# Side-chain requirements of a minibinder against redox-active disulfide protein 2

The surface that this minibinder covers on redox-active disulfide protein 2 from Haliscomenobacter is formed mainly by a helix and the strand beside it. The helix displays alanines, leucines and a phenylalanine among polar residues, while the strand offers an exposed backbone edge lined with valines and acidic side chains.

Target sequence: MEKENKAQITLLGIGSAKDQALKANLLAALEFLHMEVDVVEISNVNEILSYGISGIPALLLDEKVIFQKIVPSVEELCTALNELLQYRDTKQHH

Starting binder sequence: MENLSERERRLLLRYQERNRAEFLRIAEKAIGARKRGGRRAYRITSSTAREIARAFFPKFLKELEELQ

Folding the sequences together gives this model.
């Protein structure tokens, strides 16, 4: 019923080189997919810890951890985001 | 502009990885959101993506021409 494609990506990181690499790769992947998303970057350490992840950088899609402790390539991000979008589209019929 | 071959897309990705700091600088300018209390929130739209591509893609093309 609701057709709101308001996927939210959460980036957990403190600005390290790996955190920056994840952000850059994410932005490139979103451009390749022509994907519109809301992004929240969280760098407050206590807030990051409250997510219960194993380490940073981390990427969440709609509060589900997709990657943590590693920097996926742009290709890996495209694959993961594409699969998650297809799942949502399937639930929405097309 | 956006109809790159698969080879050209791979070259662009490698270029972006080698030039990550410049790519992020351009992206930050296009995004424009300020950090507040260890948080930054923004939306990536087609307009955002186009602004980043418009600023970054010519640099890639210029570099590619110089290699040839």
């Amino acid at each position: 019923m609701e057709k709101e494609n308001k996927a939210q990506i959460t980036l957990l990181g403190i600005g390290s080189a790996k955190d920056q690499a994840l952000k850059a790769n994410l932005l490139a992947a979103l451009e390749f997919l022509h994907m519109e998303v809301d992004v929240v970057e969280i760098s407050n350490v206590n807030e990051i810890l409250s997510y219960g992840i194993s380490g940073i950088p981390a990427l969440l899609l709609d509060e589900k951890v997709i990657f943590q402790k590693i920097v996926p390539s742009v290709e890996e991000l495209c694959t993961a985001l594409n699969e998650l979008l297809q799942y949502r589209d399937t639930k929405q019929h097309h | 502009m956006e109809n790159l071959s698969e080879r050209e897309r791979r070259l662009l990705l490698r270029y972006q990885e080698r030039n990550r700091a410049e790519f992020l600088r351009i992206a930050e300018k296009a995004i424009g959101a300020r950090k507040r209390g260890g948080r930054r929130a923004y939306r990536i739209t087609s307009s955002t993506a186009r602004e980043i591509a418009r600023a970054f893609f010519p640099k890639f093309l210029k570099e590619l021409e110089e290699l040839q």

The first helix of the 68-residue binder lies along the target helix, from target Gln20 to Phe32. A short binder strand pairs with the target strand, with binder Arg40, Tyr42 and Ile44 making backbone hydrogen bonds to target Glu41, Val39 and Val37. All structures and rankings here come from computation, and none has been measured experimentally. Each variant carries mutations in the binder and is compared with the template, the best design up to that point.

## The paired strands and the neighbouring helix

The first variant, with tryptophan in place of Arg43, ranks far worse. In the template, this strand arginine rests against target Glu36 and Val37 and forms salt bridges with target Glu36 and Asp38. The variant yields no reliable model of the complex, so the cause is uncertain, although a bulky, rigid ring may fit poorly on this polar edge.

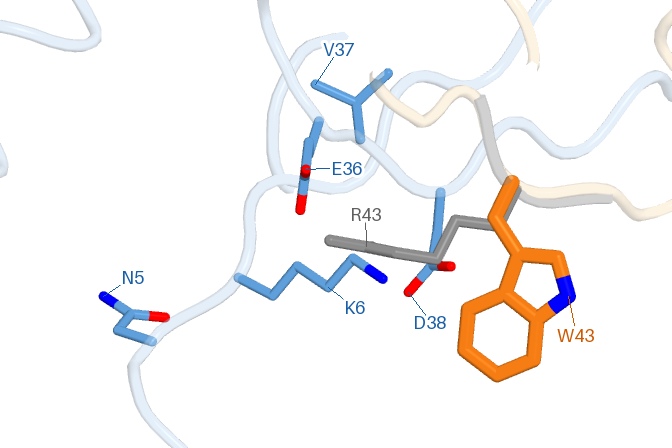
Tryptophan (orange) in place of binder Arg43 (gray), with target residues including Glu36, Val37 and Asp38 in blue. Here and below, any dashes link polar atoms that lie close in one sampled model; the discussion ignores those that don't recur across predictions.

With valine in place of Leu24 and arginine in place of Ala41, the design ranks worse. Leucine reaches from the first helix to target Gln20, Lys23 and Ala24, whereas valine reaches only Ala24. The new strand arginine lies against target Val40. Valine's shorter reach and lower helix propensity are a plausible cause, though this variant does not separate the mutations.

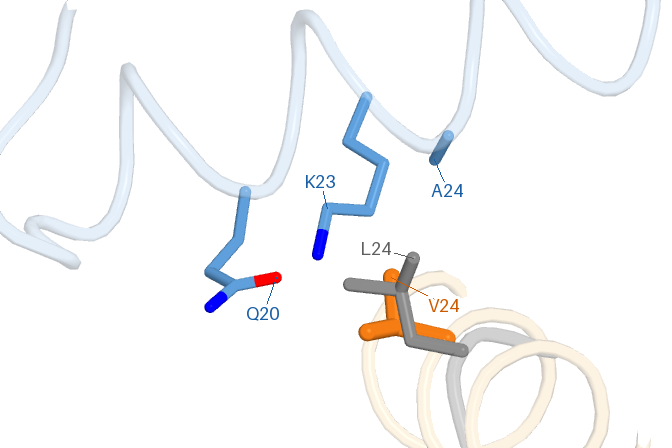
Valine in place of binder Leu24, beside target Gln20, Lys23 and Ala24.

Tyrosine in place of Phe23 ranks better and becomes the template. The ring, on the first helix, still covers target Ala24 and Leu27. Hydrogen bonds appear elsewhere, from binder Gln16 to the backbone of target Ala24 and from binder Ser46 to target Glu36. The added hydroxyl has no evident partner in this model, so the local contacts do not explain the gain.

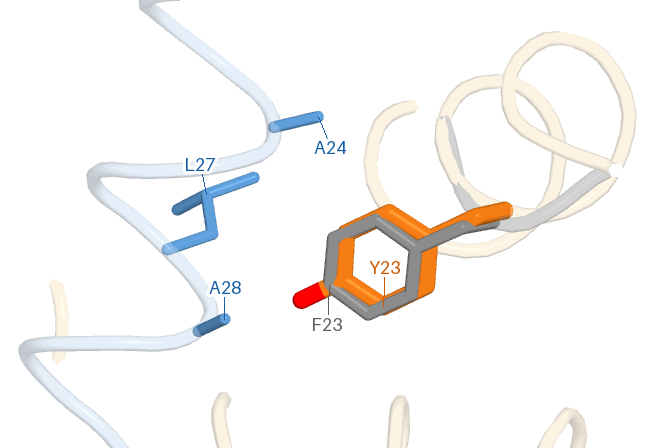
Tyrosine in place of binder Phe23, with target Ala24, Leu27 and Ala28.

A variant combining methionine in place of Leu24 with alanine in place of Tyr42 ranks far worse. It cannot be placed on the target with confidence. Besides pairing through its backbone, binder Tyr42 lies across target Val39 and Glu41 and hydrogen bonds to the latter. Removing its ring may undermine the strand pairing, but the helix mutation could also contribute.

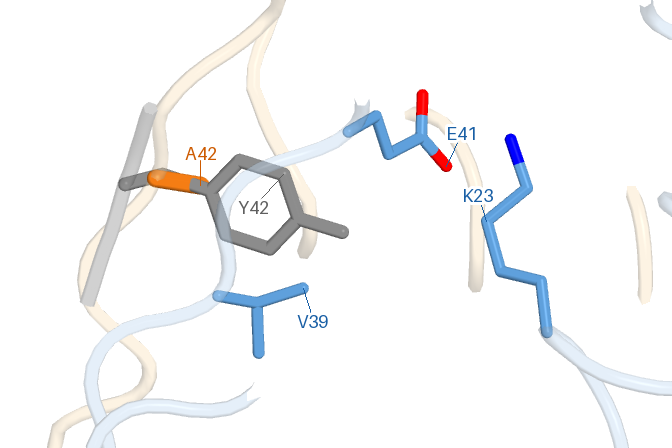
Alanine in place of binder Tyr42, near target Lys23, Val39 and Glu41.

Phenylalanine in place of Tyr23, together with serine in place of Arg43, ranks worse. The phenylalanine contacts target Ala24, Leu27 and Ala28, while serine exchanges the arginine's salt bridges for a hydrogen bond to target Asp38. The side-chain hydrogen bond from binder Ser46 to target Glu36 also disappears. Reversal of the earlier tyrosine gain may be enough to account for the decline.

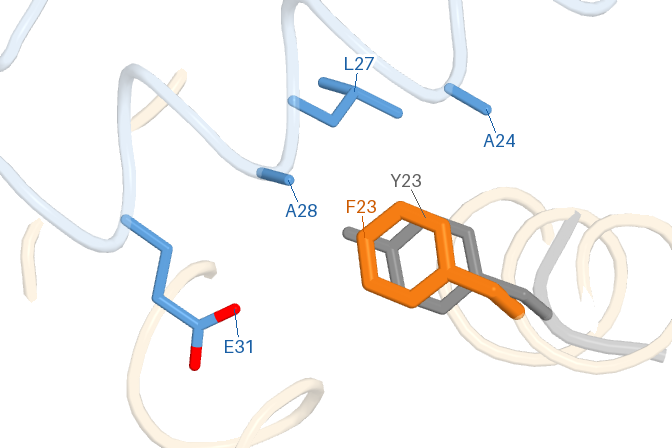
Phenylalanine in place of binder Tyr23, with target Ala24, Leu27, Ala28 and Glu31.

## The nonpolar face of the target helix

With methionine in place of Leu13 and glycine in place of Arg20, the binder ranks far worse. Methionine preserves the leucine's contacts with target Phe32 and Val74, but glycine gives up nearly all of the arginine's packing against target Ala21 and Ala24. Glycine also tends to destabilize helices, which makes it the likelier cause, although neither mutation is tested alone.

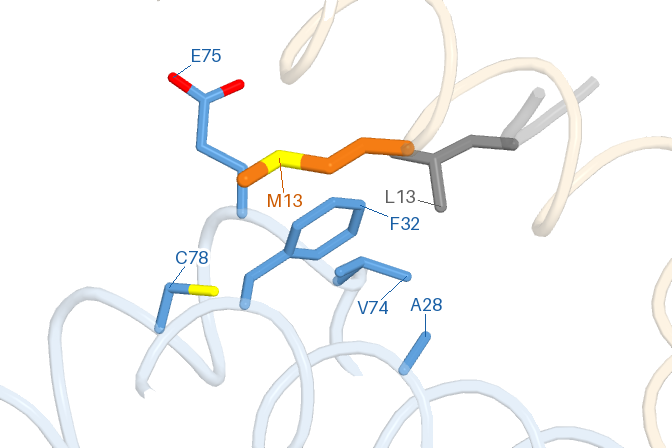
Methionine in place of binder Leu13, near target Phe32, Val74 and Glu75.

The next variant has phenylalanine in place of Gln16 and leucine in place of Ala49, and it ranks better. Where glutamine made a hydrogen bond to the backbone of target Ala24, the ring spreads over target Ala24, Asn25, Ala28 and Val74. On the binder's second helix, leucine reaches target Leu30, Glu31 and His34, where alanine only grazed Glu31. Both mutations probably bury more nonpolar surface, and their shares cannot be separated. Both pass into the template, in which binder Arg43 no longer pairs with target Glu36.

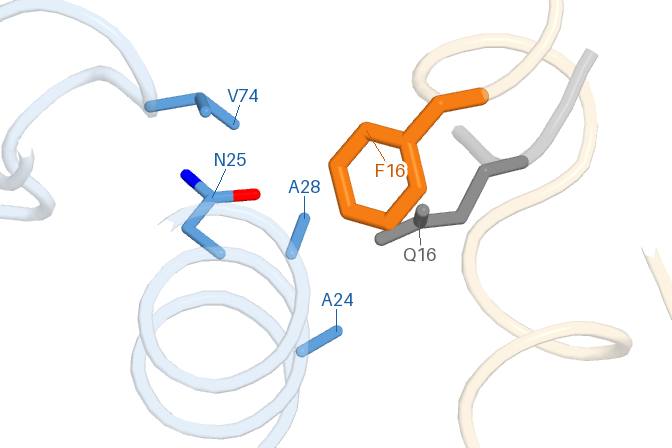
Phenylalanine in place of binder Gln16, with target Ala24, Asn25, Ala28 and Val74.

Tyrosine in place of Ile44 ranks far worse. The isoleucine projects from the binder strand into a nonpolar cluster of target Leu27, Leu30 and Val37. Tyrosine keeps the backbone pairing and adds a hydrogen bond to target Glu31, but loses the packing against Val37. Binder Ile31 and Leu49 also lose contact with target Leu27 and Leu30, respectively, suggesting that the larger ring disturbs its neighbours.

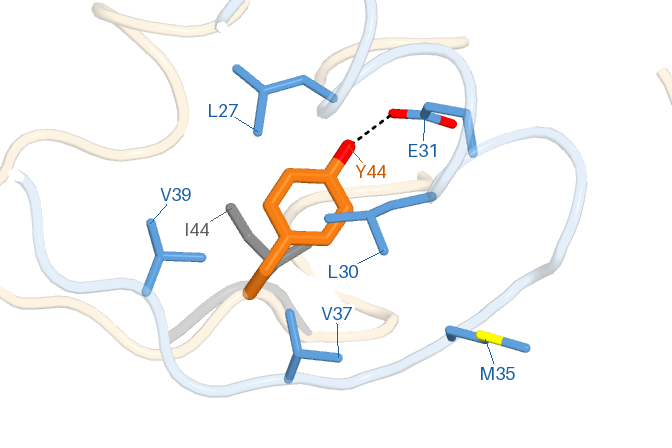
Tyrosine in place of binder Ile44, among target Leu27, Leu30, Glu31 and Val37.

When the first helix carries glutamine in place of Leu13 and isoleucine in place of Tyr23, the design ranks far worse. Glutamine retains contact with target Val74 but loses Phe32 and Glu75. Isoleucine touches only target Leu27 and cannot make the tyrosine's hydrogen bonds to the backbone of target Leu27 and Ala28. Between the two sites, binder Phe16 loses much of its packing, so the pair appears to loosen the fit along the helix.

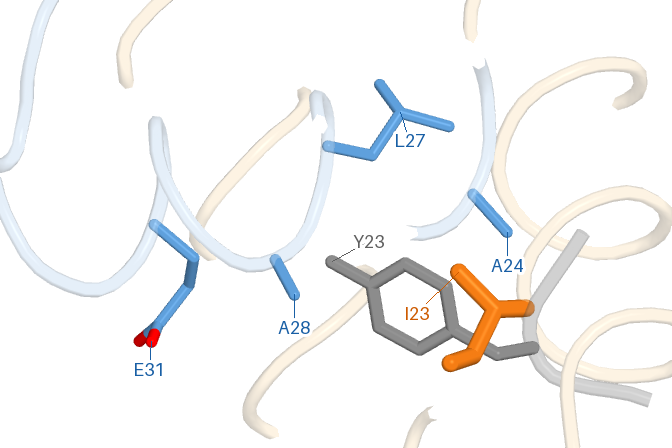
Isoleucine in place of binder Tyr23, beside target Ala24, Leu27, Ala28 and Glu31.

Arginine in place of Ile44 ranks far worse. No dependable arrangement of the complex emerges. The mutation would bring a long, charged side chain among target Leu27, Leu30 and Val37. Taken with the tyrosine result, this suggests that the site prefers a compact aliphatic residue.

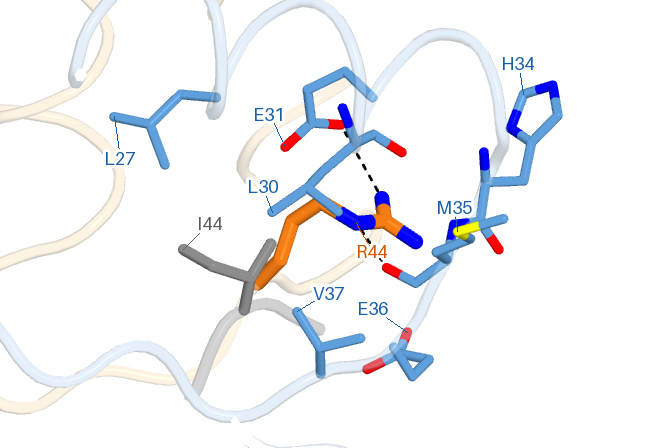
Arginine in place of binder Ile44, with target residues including Leu27, Leu30 and Val37.

## The rim of the interface

Histidine in place of Glu2, with arginine in place of Leu49, leaves the ranking about the same, and the template is retained. Near the binder's N terminus, the glutamate only brushes target His34, and histidine finds no lasting partner. The arginine loses target Leu30 but stays against His34, gaining a salt bridge to target Glu31 and a hydrogen bond to the backbone of target Met35. These polar contacts may offset the lost packing.

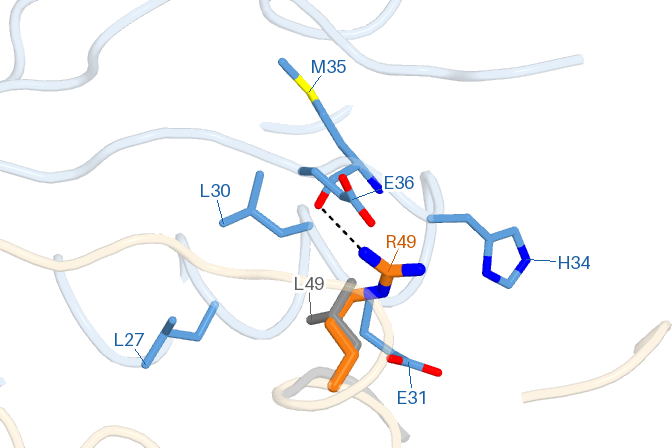
Arginine in place of binder Leu49, near target Leu30, Glu31, His34 and Met35.

A variant with tryptophan in place of Arg9 and leucine in place of Ala41 ranks about level with the template and is set aside. Tryptophan lies against target Phe32 as the arginine did, and leucine, like alanine, makes only glancing contact with target Val39 and Val40. The added hydrophobic bulk finds no new partner.

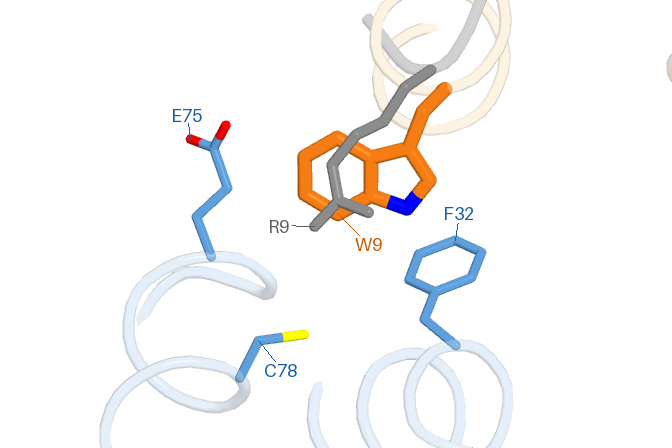
Tryptophan in place of binder Arg9, with target Phe32, Glu75 and Cys78.

On its own, serine in place of Arg43 makes no appreciable difference to the ranking and is not kept. In this template the arginine pairs with target Asp38 but also sits against the like charge of target Lys6. Serine hydrogen bonds to Asp38 and avoids that repulsion, perhaps an even trade. The result points toward the loss of binder Tyr23 as the cause of the decline in the earlier serine variant, though the template has since changed.

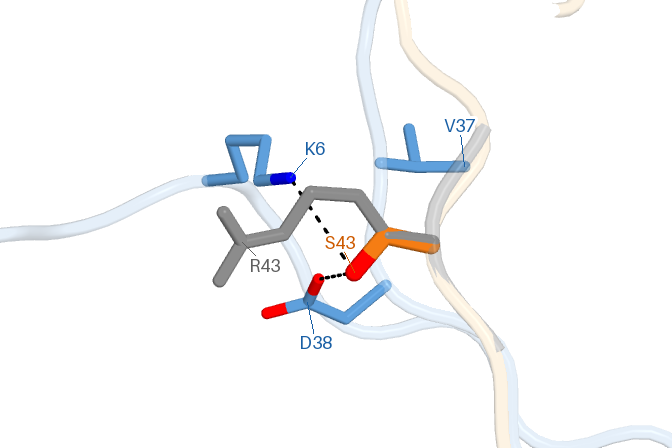
Serine in place of binder Arg43, beside target Lys6, Val37 and Asp38.

With tyrosine in place of Leu12 and asparagine in place of Glu28, the design ranks better and becomes the template. Tyrosine, like leucine, meets target Phe32, now with an aromatic ring. Further along the first helix, asparagine replaces a salt bridge to target Lys23 with a hydrogen bond and removes a negative charge near target Glu41. Binder Tyr23 also gains packing on target Ala24 and a hydrogen bond to target Glu31. Aromatic packing, reduced repulsion or both could underlie the improvement.

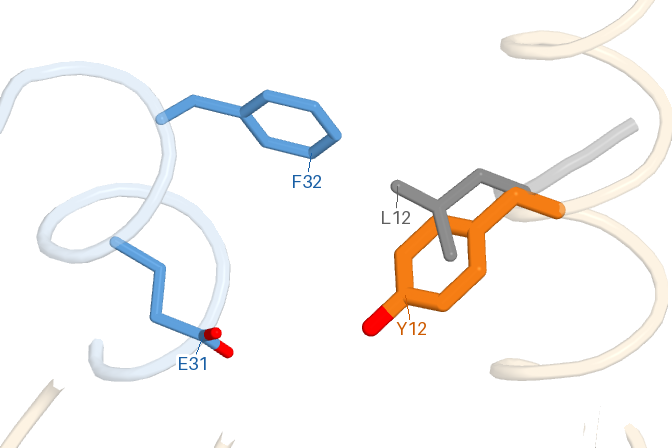
Tyrosine in place of binder Leu12, next to target Glu31 and Phe32.

Glutamate in place of Arg9, combined with asparagine in place of Ser46, ranks much the same, so the template stands. Binder position 9 stays against target Phe32 despite the charge reversal. On the second helix, asparagine preserves the serine's hydrogen bonds to target Glu36 and adds packing on target His34 and Glu36, with no evident net benefit.

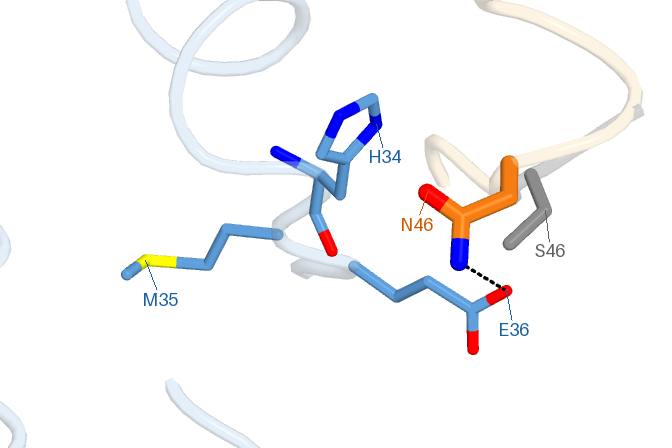
Asparagine in place of binder Ser46, with target His34, Met35 and Glu36.

For alanine in place of Glu2 and arginine in place of Ala41, the ranking is essentially unchanged, and neither is adopted. Alanine largely gives up the contact that glutamate makes with target His34 in this template, while arginine again reaches target Val40. The apparent tolerance at binder position 41 supports the inference that valine at binder position 24 caused the earlier decline.

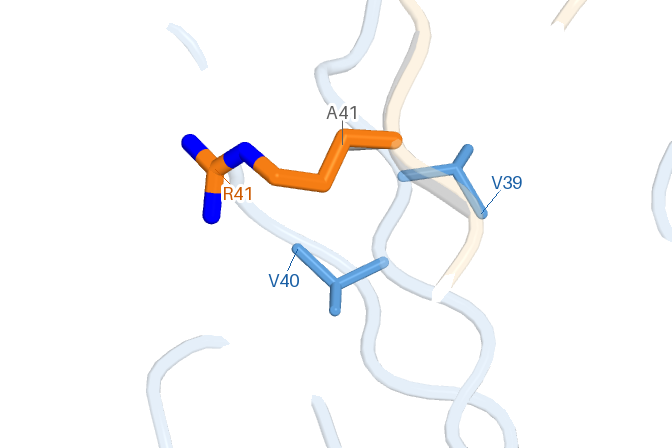
Arginine in place of binder Ala41, beside target Val39 and Val40.

## The interface as a whole

The best design is the variant that introduces Tyr12 and Asn28 into a binder already carrying Phe16, Tyr23 and Leu49. It ranks far better than the starting design, and its interface is predicted with confidence.

Final binder sequence: MENLSERERRLYLRYFERNRAEYLRIANKAIGARKRGGRRAYRITSSTLREIARAFFPKFLKELEELQ

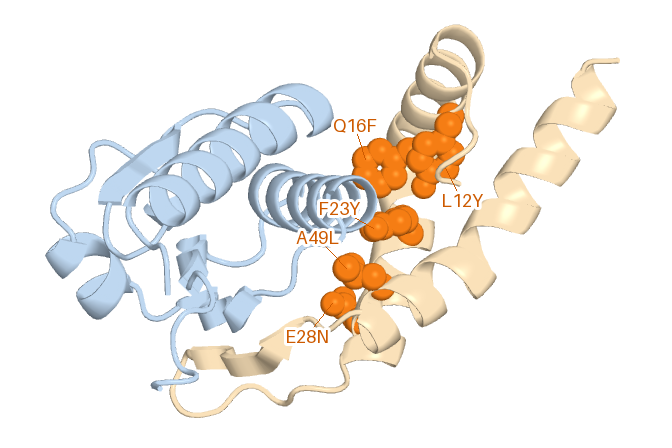
The final complex, with the target in pale blue, the binder in pale orange and the side chains that differ from the start as orange spheres.

The predictions favor a binder that covers the target helix with large, mostly nonpolar side chains while pairing with the adjacent strand. On the binder's first helix, this means leucines at 13 and 24, phenylalanine at 16, a long side chain such as arginine at 20, and tyrosine at 23, the only gain traced to a single mutation. Tyrosine at 12 and a neutral amide at 28 are favored as a pair. On the binder strand, the models favor keeping Tyr42 across target Val39 and Glu41, and the compact Ile44 among target Leu27, Leu30 and Val37. Binder position 49 appears to accept either leucine or arginine reaching toward target Glu31 and His34, while positions 2, 9, 41 and 46 tolerate the mutations tried.

The predictions disfavor a large aromatic or charged residue at binder position 44, and tryptophan at 43, where arginine or a small polar residue serves. With less certainty, because the evidence comes from paired mutations, they also disfavor glutamine at 13, glycine at 20, β-branched residues at 23 and 24, and removal of the ring at 42.